# A nanobody against the proline loop and adjoining strands of an HxlR-family regulator

A proline, its ring offering a small nonpolar surface and its backbone a hydrogen-bond acceptor, sits in a loop of the target, a transcriptional regulator of the HxlR family. The binder is a nanobody of 114 residues, numbered sequentially rather than by an antibody scheme. All structures and binding effects described here are computational predictions, with no experimental measurement behind them.

Target sequence: MPVQSSDDLEHIRSVLDELTGKWSLLVLNALCDGPARFNALKRINKGVSQKALTQCLRRLEASGLITRTVVSTSPVAVVYAVSDLGASLEPHLKGLLQWSLDHRQQVAEARETFMNGGAARQFADAENHPPGSDGRSGPSGS

Starting nanobody: QVQLVESGGGLVQVGGSLRLSCVVSGSIEDILILGWYRQAPGKRREMVADIYTSGHKIYAGSVKGRFTISRDNAKKTSYLQMNNVKPEDTGVYYCRLLDDEPYWGQGTQVTVSS

Folding the sequences together gives this model.
């Protein structure tokens, strides 16, 4: 039995677009621990800018994964919380985060190997594709 | 400093009832949300219920219709009334407070037995 159609893949991509921002899954994960305020979310997600966090929260809210509630007006207090829809993602999100922790060194090593090999590949590619000439000709220059 | 003290945990029979209390003490100006969270053995901590300062309540789907959260602002206390308890309700129940920052209690054990 087919599990996915081309229409299903488009729906899947639409949902995943909401989750693929740099901070989206980490912010959602923080909110799975309970409702939080902006400054606490910024502190938990070290390195996120105020602009990036604002944009991330707007995207998550627009997709129905979190709610934004004004809980007091004097003084104004705003709280972010995971929605029922966002909470249904928690087991899947936690699994991905755990995988990332378990394999972070292996991924880092692969990236470093690629970057080192990429530099060598870059030189080899340039030598192999000179327009109309052998890459071996020419005077040494320094 | 802010302290949260849970009480009322213990052994309860399947289908029975139990009432948890969380008393907030210390210097705190505005309590925006009081909540109850639980952690079963081998599982992640999950939200059970939150009550906002407005009185708005949010429940986990697994407890809707069985559990009721309430708060007494004068006593700085939240309550979780647990009715028709099931074995899956077994776990450590934590009180949570949100002001500018989240605060947690130390937890109280609830064990549902047949």
């Amino acid at each position: 039995m087919p599990v996915q159609s081309s229409d299903d893949l488009e729906h899947i991509r639409s949902v995943l677009d909401e989750l693929t921002g740099k901070w989206s899954l980490l912010v959602l994960n923080a909110l799975c621990d309970g409702p939080a305020r902006f400054n606490a979310l910024k502190r938990i997600n070290k390195g996120v800018s105020q602009k990036a966090l604002t944009q991330c929260l707007r995207r998550l809210e627009a997709s129905g994964l979190i709610t934004r509630t004004v809980v007091s007006t004097s003084p104004v207090a705003v709280v972010y919380a995971v929605s029922d829809l966002g909470a249904s993602l928690e087991p899947h999100l936690k699994g991905l985060l755990q995988w990332s922790l378990d394999h972070r060194q292996q991924v880092a090593e692969a990236r470093e190997t690629f970057m080192n090999g990429g530099a060598a590949r870059q030189f080899a590619d340039a030598e192999n594709h000179p327009p109309g000439s052998d890459g071996r000709s020419g005077p040494s220059g320094s | 400093q802010v302290q949260l003290v849970e009480s009322g945990g213990g052994l309860v029979q399947v289908g029975g009832s139990l009432r948890l209390s969380c008393v907030v003490s210390g210097s705190i100006e505005d309590i925006l949300i009081l909540g109850w969270y639980r952690q079963a053995p081998g599982k992640r901590r999950e939200m059970v219920a939150d009550i906002y300062t407005s009185g708005h309540k949010i429940y986990a789907g697994s407890v809707k219709g069985r559990f009721t959260i309430s708060r007494d602002n004068a006593k700085k206390t939240s309550y979780l009334q647990m009715n028709n308890v099931k074995p899956e309700d077994t776990g450590v129940y934590y009180c949570r407070l949100l002001d500018d920052e989240p605060y947690w209690g130390q937890g109280t054990q609830v064990t549902v037995s047949s």

On the target, that proline, Pro35, shares its loop with Gly34, Ala36 and Arg37. Nearby strands carry Thr69, Val71, Ala77 and Val79, and helices contribute Arg43 and Lys94. Each variant is built on, and compared with, the best design so far, called the template. Mutated residues always belong to the binder, and the partners they touch belong to the target.

## CDR3 and the target's Arg37

The first variant has lysine in place of His56, a CDR2 residue without a steady partner, and glutamate in place of Asp100, which forms a salt bridge from CDR3 to Arg37. With these mutations, the target is predicted to be engaged better than by the starting design. Glu100 keeps the bridge and Lys56 just reaches Thr69. Longer side chains may span these gaps more easily, though neither can be credited alone. This variant becomes the template.

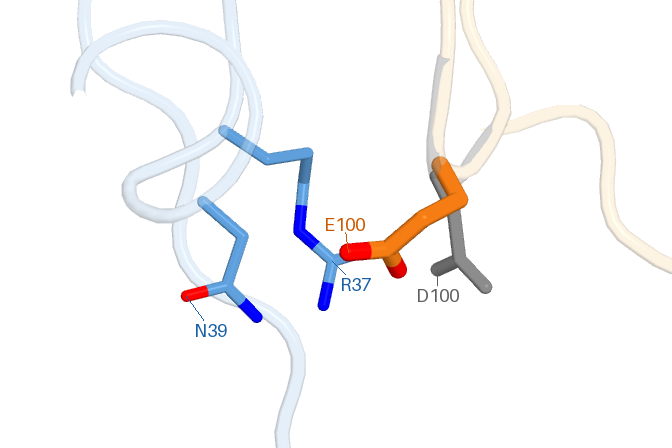
Glutamate in place of Asp100 near the target's Arg37 and Asn39, with the old side chain gray, the new one orange and target residues blue. Dashes in these pictures mark polar contacts in a single prediction; the description keeps to bonds found in a majority of the models.

Next, aspartate in place of Leu98, which rests against Pro35, Ala36 and Val79, accompanies lysine in place of Glu100, the partner of Arg37. The pair is expected to lower affinity sharply, and no reliable binding arrangement emerges. Plausibly, one mutation buries a charge on a nonpolar surface while the other turns attraction into repulsion.

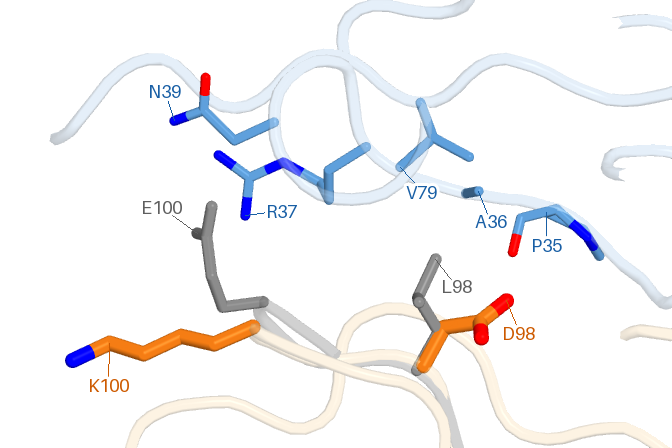
Aspartate at 98 and lysine at 100, laid onto the template's pose, with the target's Pro35, Ala36, Arg37 and Val79.

## CDR1, CDR2 and the surface from loop to strands

Isoleucine in place of Leu32, which touches Arg37, Val71 and Ala77 from CDR1, is combined with glutamine in place of Tyr52, which covers Thr69 and Val71 from CDR2. Prediction places this variant far below the template. Ile32 misses Ala77, Gln52 only grazes Val71, and the binder's Asp50 loses its contact with Pro35. The strands appear to be less well covered without the ring and the leucine's shape.

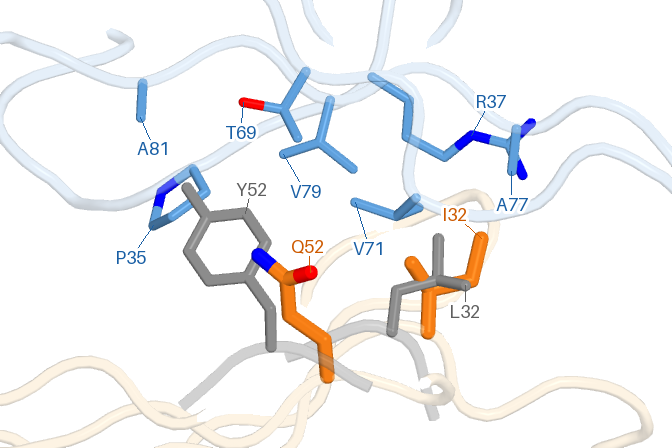
Isoleucine at 32 and glutamine at 52, with the target's Arg37, Thr69, Val71 and Ala77.

Another variant carries leucine in place of Ile33, a neighbor of Pro35, and tyrosine in place of Glu100, the acid facing Arg37. It is a much weaker predicted hit than the template. Leu33 still meets Pro35, and the binder's Tyr52 gains Val79, but Tyr100 merely lies against Arg37. The lost charge pairing is a likely cost.

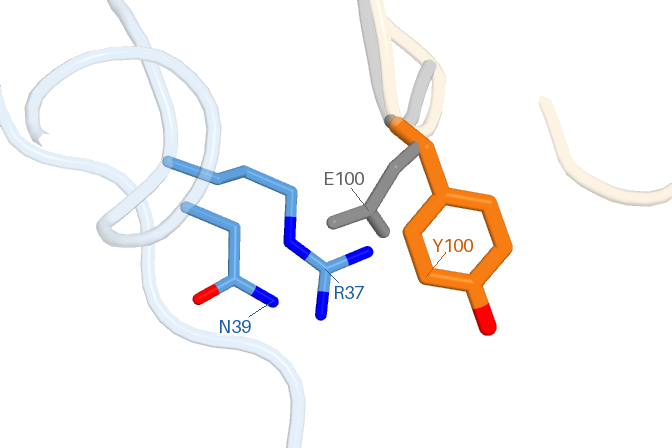
Tyrosine in place of Glu100, with the target's Arg37 and Asn39.

Tyrosine in place of Glu100, the same salt-bridging residue, is then paired with lysine in place of Tyr59, which has no steady contact. The computed binding call is weakened relative to the template. Lys59 also finds no partner, and Tyr100 again leans on Arg37, so the missing bridge is the simplest explanation. The milder loss suggests that Leu33 adds a penalty in the previous variant, although contacts do not show why.

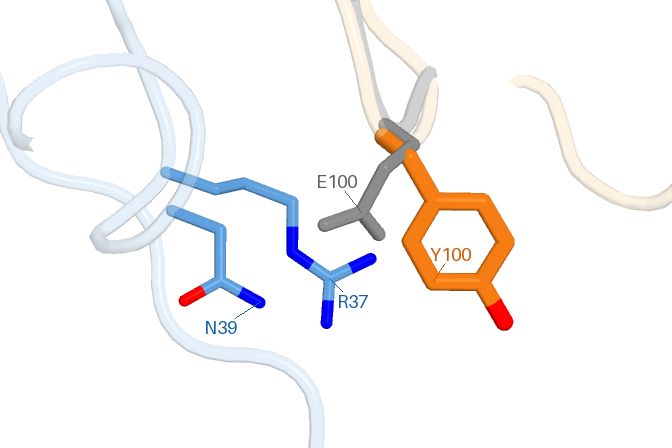
Tyrosine at 100 in the variant with Lys59, beside the target's Arg37 and Asn39.

Within CDR2, leucine in place of Asp50, which touches Pro35, joins tryptophan in place of Thr53, which brushes Val71. This form is predicted to grip the target far less tightly and has no dependable pose. The bulky indole may not fit, or the loop may need its small polar residues.

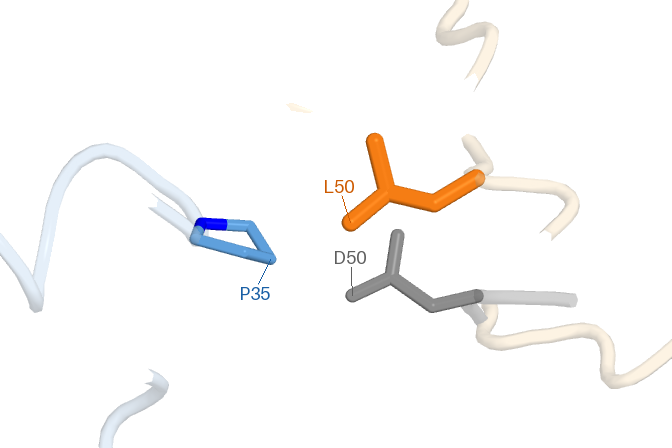
Leucine in place of Asp50, with the target's Pro35.

## CDR3 over the proline loop

Methionine in place of Leu98, the residue on Pro35, Ala36 and Val79, comes with asparagine in place of Glu101, which forms a salt bridge to Arg43. With both present, modelled engagement is far worse than the template's. Met98 keeps the leucine's partners and adds Arg37, and the binder's Ile33 gains Val79, while Asn101 offers Arg43 only a neutral hydrogen bond. The added contacts apparently cannot offset the lost charge, though methionine's flexibility may also cost something.

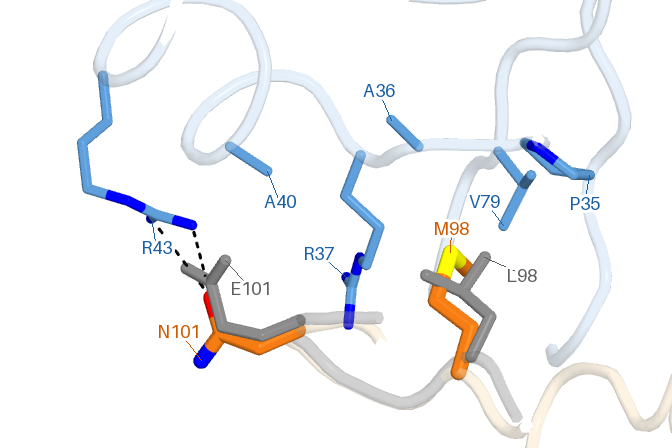
Methionine at 98 and asparagine at 101, with the target's Pro35, Ala36, Arg37, Arg43 and Val79.

Phenylalanine is then put in place of both Tyr59, which lacks a steady partner, and Leu98, on its nonpolar patch. This is expected to reduce affinity greatly, and the complex cannot be modelled with confidence. A rigid ring is probably a poor fit between Pro35 and Val79, though an effect from position 59 is not excluded.

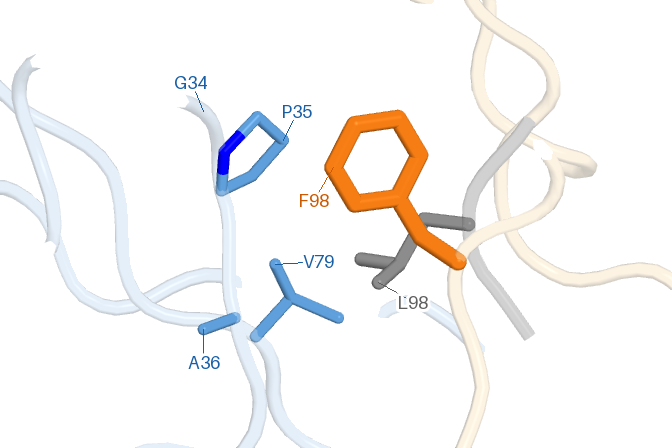
Phenylalanine in place of Leu98, with the target's Gly34, Pro35, Ala36 and Val79.

## The strand face around Val71

Asparagine in place of Leu32, which spans Arg37, Val71 and Ala77, is tested with leucine in place of Tyr52, which lies over Thr69 and Val71. The calculation puts the variant far beneath the template and leaves its placement uncertain. A polar amide and a smaller side chain would both give Val71 less nonpolar cover.

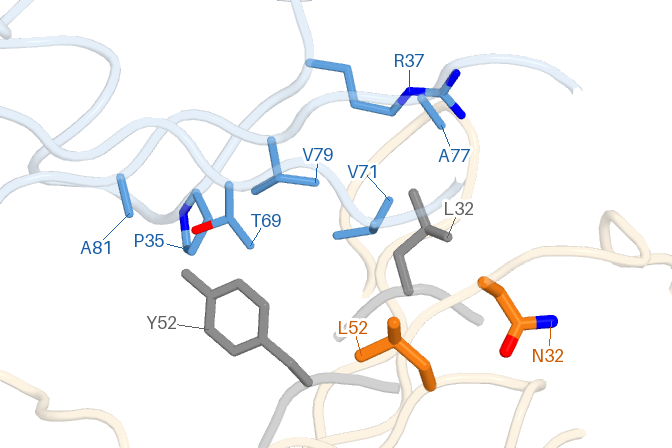
Asparagine at 32 and leucine at 52, with the target's Arg37, Thr69, Val71 and Ala77.

The following variant has arginine in place of Leu32, on Arg37, Val71 and Ala77, and asparagine in place of Leu98, on Pro35, Ala36 and Val79. It is a far weaker hit in prediction, without a credible pose. Both hydrophobic contacts turn polar, and the new arginine may be repelled by the target's Arg37.

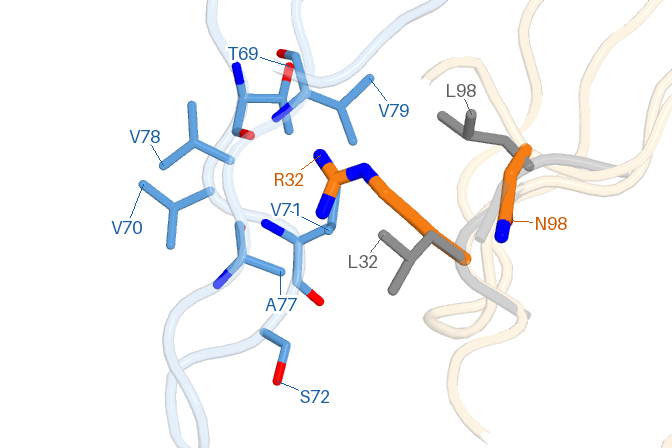
Arginine at 32 and asparagine at 98, laid onto the template's pose, in a view of the target's Thr69, Val71, Ala77 and Val79.

Glutamate in place of Asp50, beside Pro35, is combined with lysine in place of Tyr52, over Thr69 and Val71. Here the predicted call is greatly weakened binding. Glu50 still touches Pro35, whereas Lys52 holds no steady contact, which points to the uncovered strand as the likely cause.

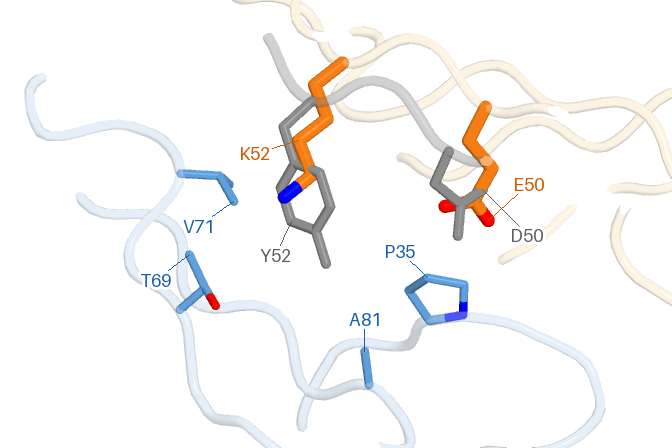
Lysine at 52 and glutamate at 50, with the target's Pro35, Thr69 and Val71.

## CDR3 from Arg96 to Glu101

Leucine in place of Asp99, which skims Arg37, accompanies proline in place of Glu101, the partner of Arg43. This form is computed to hold the target much less tightly, and its position is unresolved. Two acids are removed near the target's arginines, and proline may also distort CDR3.

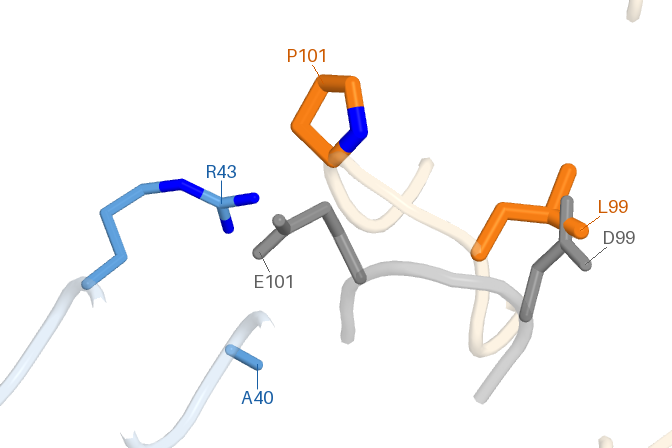
Proline at 101 and leucine at 99, in a view of the target's Ala40 and Arg43.

The binder's Arg96 lies along Gly34 and Pro35 and hydrogen-bonds to the proline's backbone. With phenylalanine in place of Arg96 and aspartate in place of Leu98, the neighbor of Pro35, Ala36 and Val79, predicted engagement is far poorer. No trustworthy pose results. Phenylalanine's ring cannot make that hydrogen bond, and aspartate is probably unsuited to the nonpolar patch.

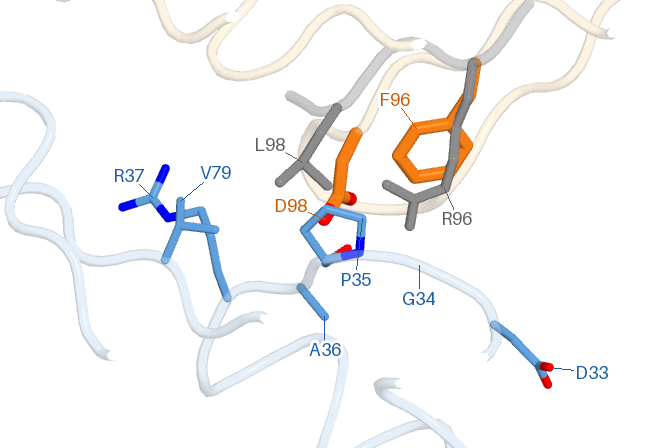
Aspartate at 98 and phenylalanine at 96, with the target's Gly34, Pro35, Ala36 and Val79.

## The nonpolar patch between Pro35 and Val71

Leucine in place of Tyr52, on Thr69 and Val71, is paired with isoleucine in place of Leu98, on Pro35, Ala36 and Val79. Affinity is expected to fall steeply, and the binder finds no convincing position. Both replacements are hydrophobic, so size and shape seem to matter too.

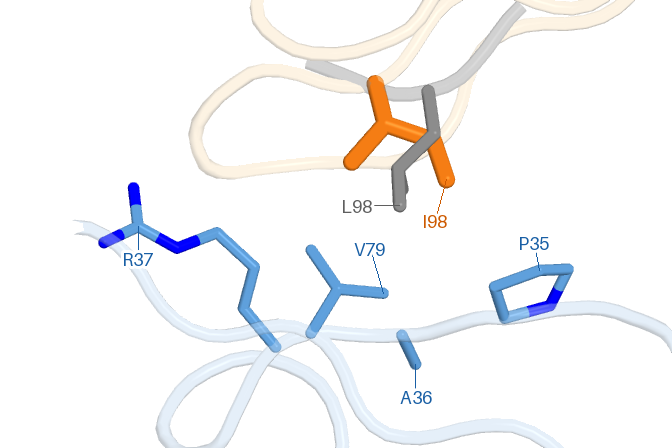
Isoleucine in place of Leu98, with the target's Pro35, Ala36, Arg37 and Val79.

Valine in place of Ile33, which touches Pro35, comes with asparagine in place of Ser54, which has no steady partner. Prediction ranks this variant above the template. Val33 contacts Val79 instead of Pro35, and Asn54 reaches Val71. The binder's Leu32 and Tyr52 also gain Val79, and its Lys56 now hydrogen-bonds to Thr69. CDR1 and CDR2 seem to settle closer to the strands, though the two mutations cannot be separated. Both are carried into the new template.

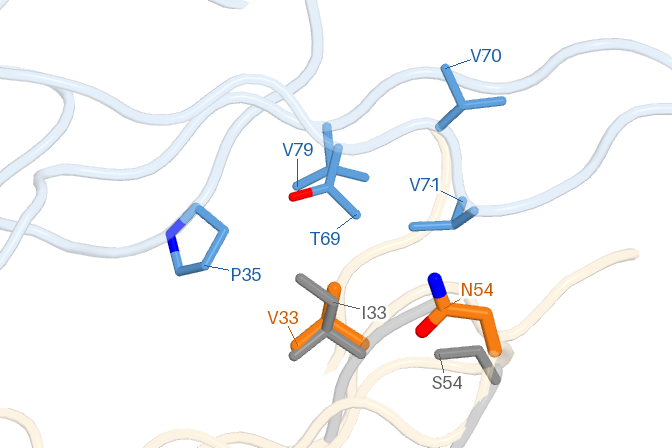
Valine at 33 and asparagine at 54, with the target's Pro35, Thr69, Val71 and Val79.

On this template, threonine in place of Tyr52, now touching Thr69, Val71 and Val79, joins phenylalanine in place of Thr53, which rests on Val71. The result is a much weaker predicted hit with no well-defined pose. A ring at 53 apparently cannot substitute for the one removed from 52.

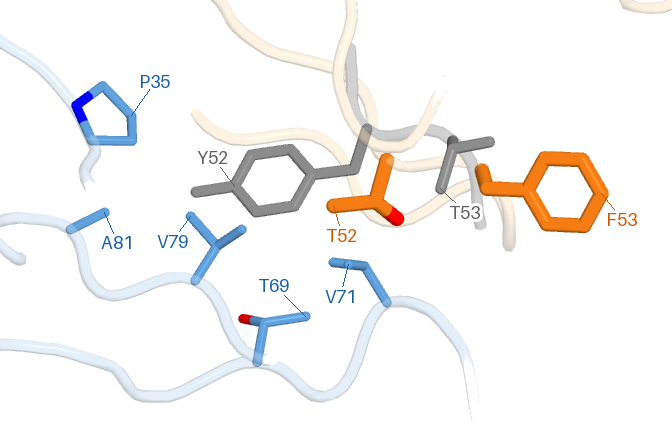
Threonine at 52 and phenylalanine at 53, with the target's Thr69, Val71 and Val79.

## The assembled interface

The best design overall carries Val33, Asn54, Lys56 and Glu100. It is predicted to bind far better than the starting nanobody, and its interface is modelled with confidence.

Final nanobody: QVQLVESGGGLVQVGGSLRLSCVVSGSIEDILVLGWYRQAPGKRREMVADIYTNGKKIYAGSVKGRFTISRDNAKKTSYLQMNNVKPEDTGVYYCRLLDEEPYWGQGTQVTVSS

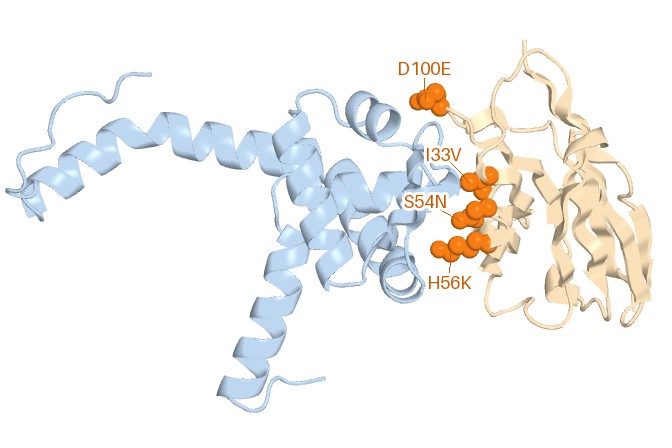
The final complex, with the target pale blue, the binder pale orange and side chains that differ from the start as orange spheres.

The predictions favor close nonpolar cover of the target's loop and strands, flanked by acids. On the binder, that means leucine at 98 against Pro35, Ala36 and Val79, leucine at 32 and tyrosine at 52 over Val71 and Val79, and a compact valine at 33. Acids at 100 and 101 pair with the target's Arg37 and Arg43, while arginine at 96 bonds to the backbone of Pro35. Around these, the binder's Asp50 meets Pro35, its Thr53 and Asn54 meet Val71, and its Lys56 bonds to Thr69.

Because mutations come in pairs, each individual preference is an inference. Even so, the predictions argue against neutralizing or reversing the CDR3 acids, putting polar or charged groups at 32, 52 or 98, and adding large rings at 53, 96 or 98. Even conservative hydrophobic exchanges at 32, 52 and 98 occur only in variants predicted to bind far worse.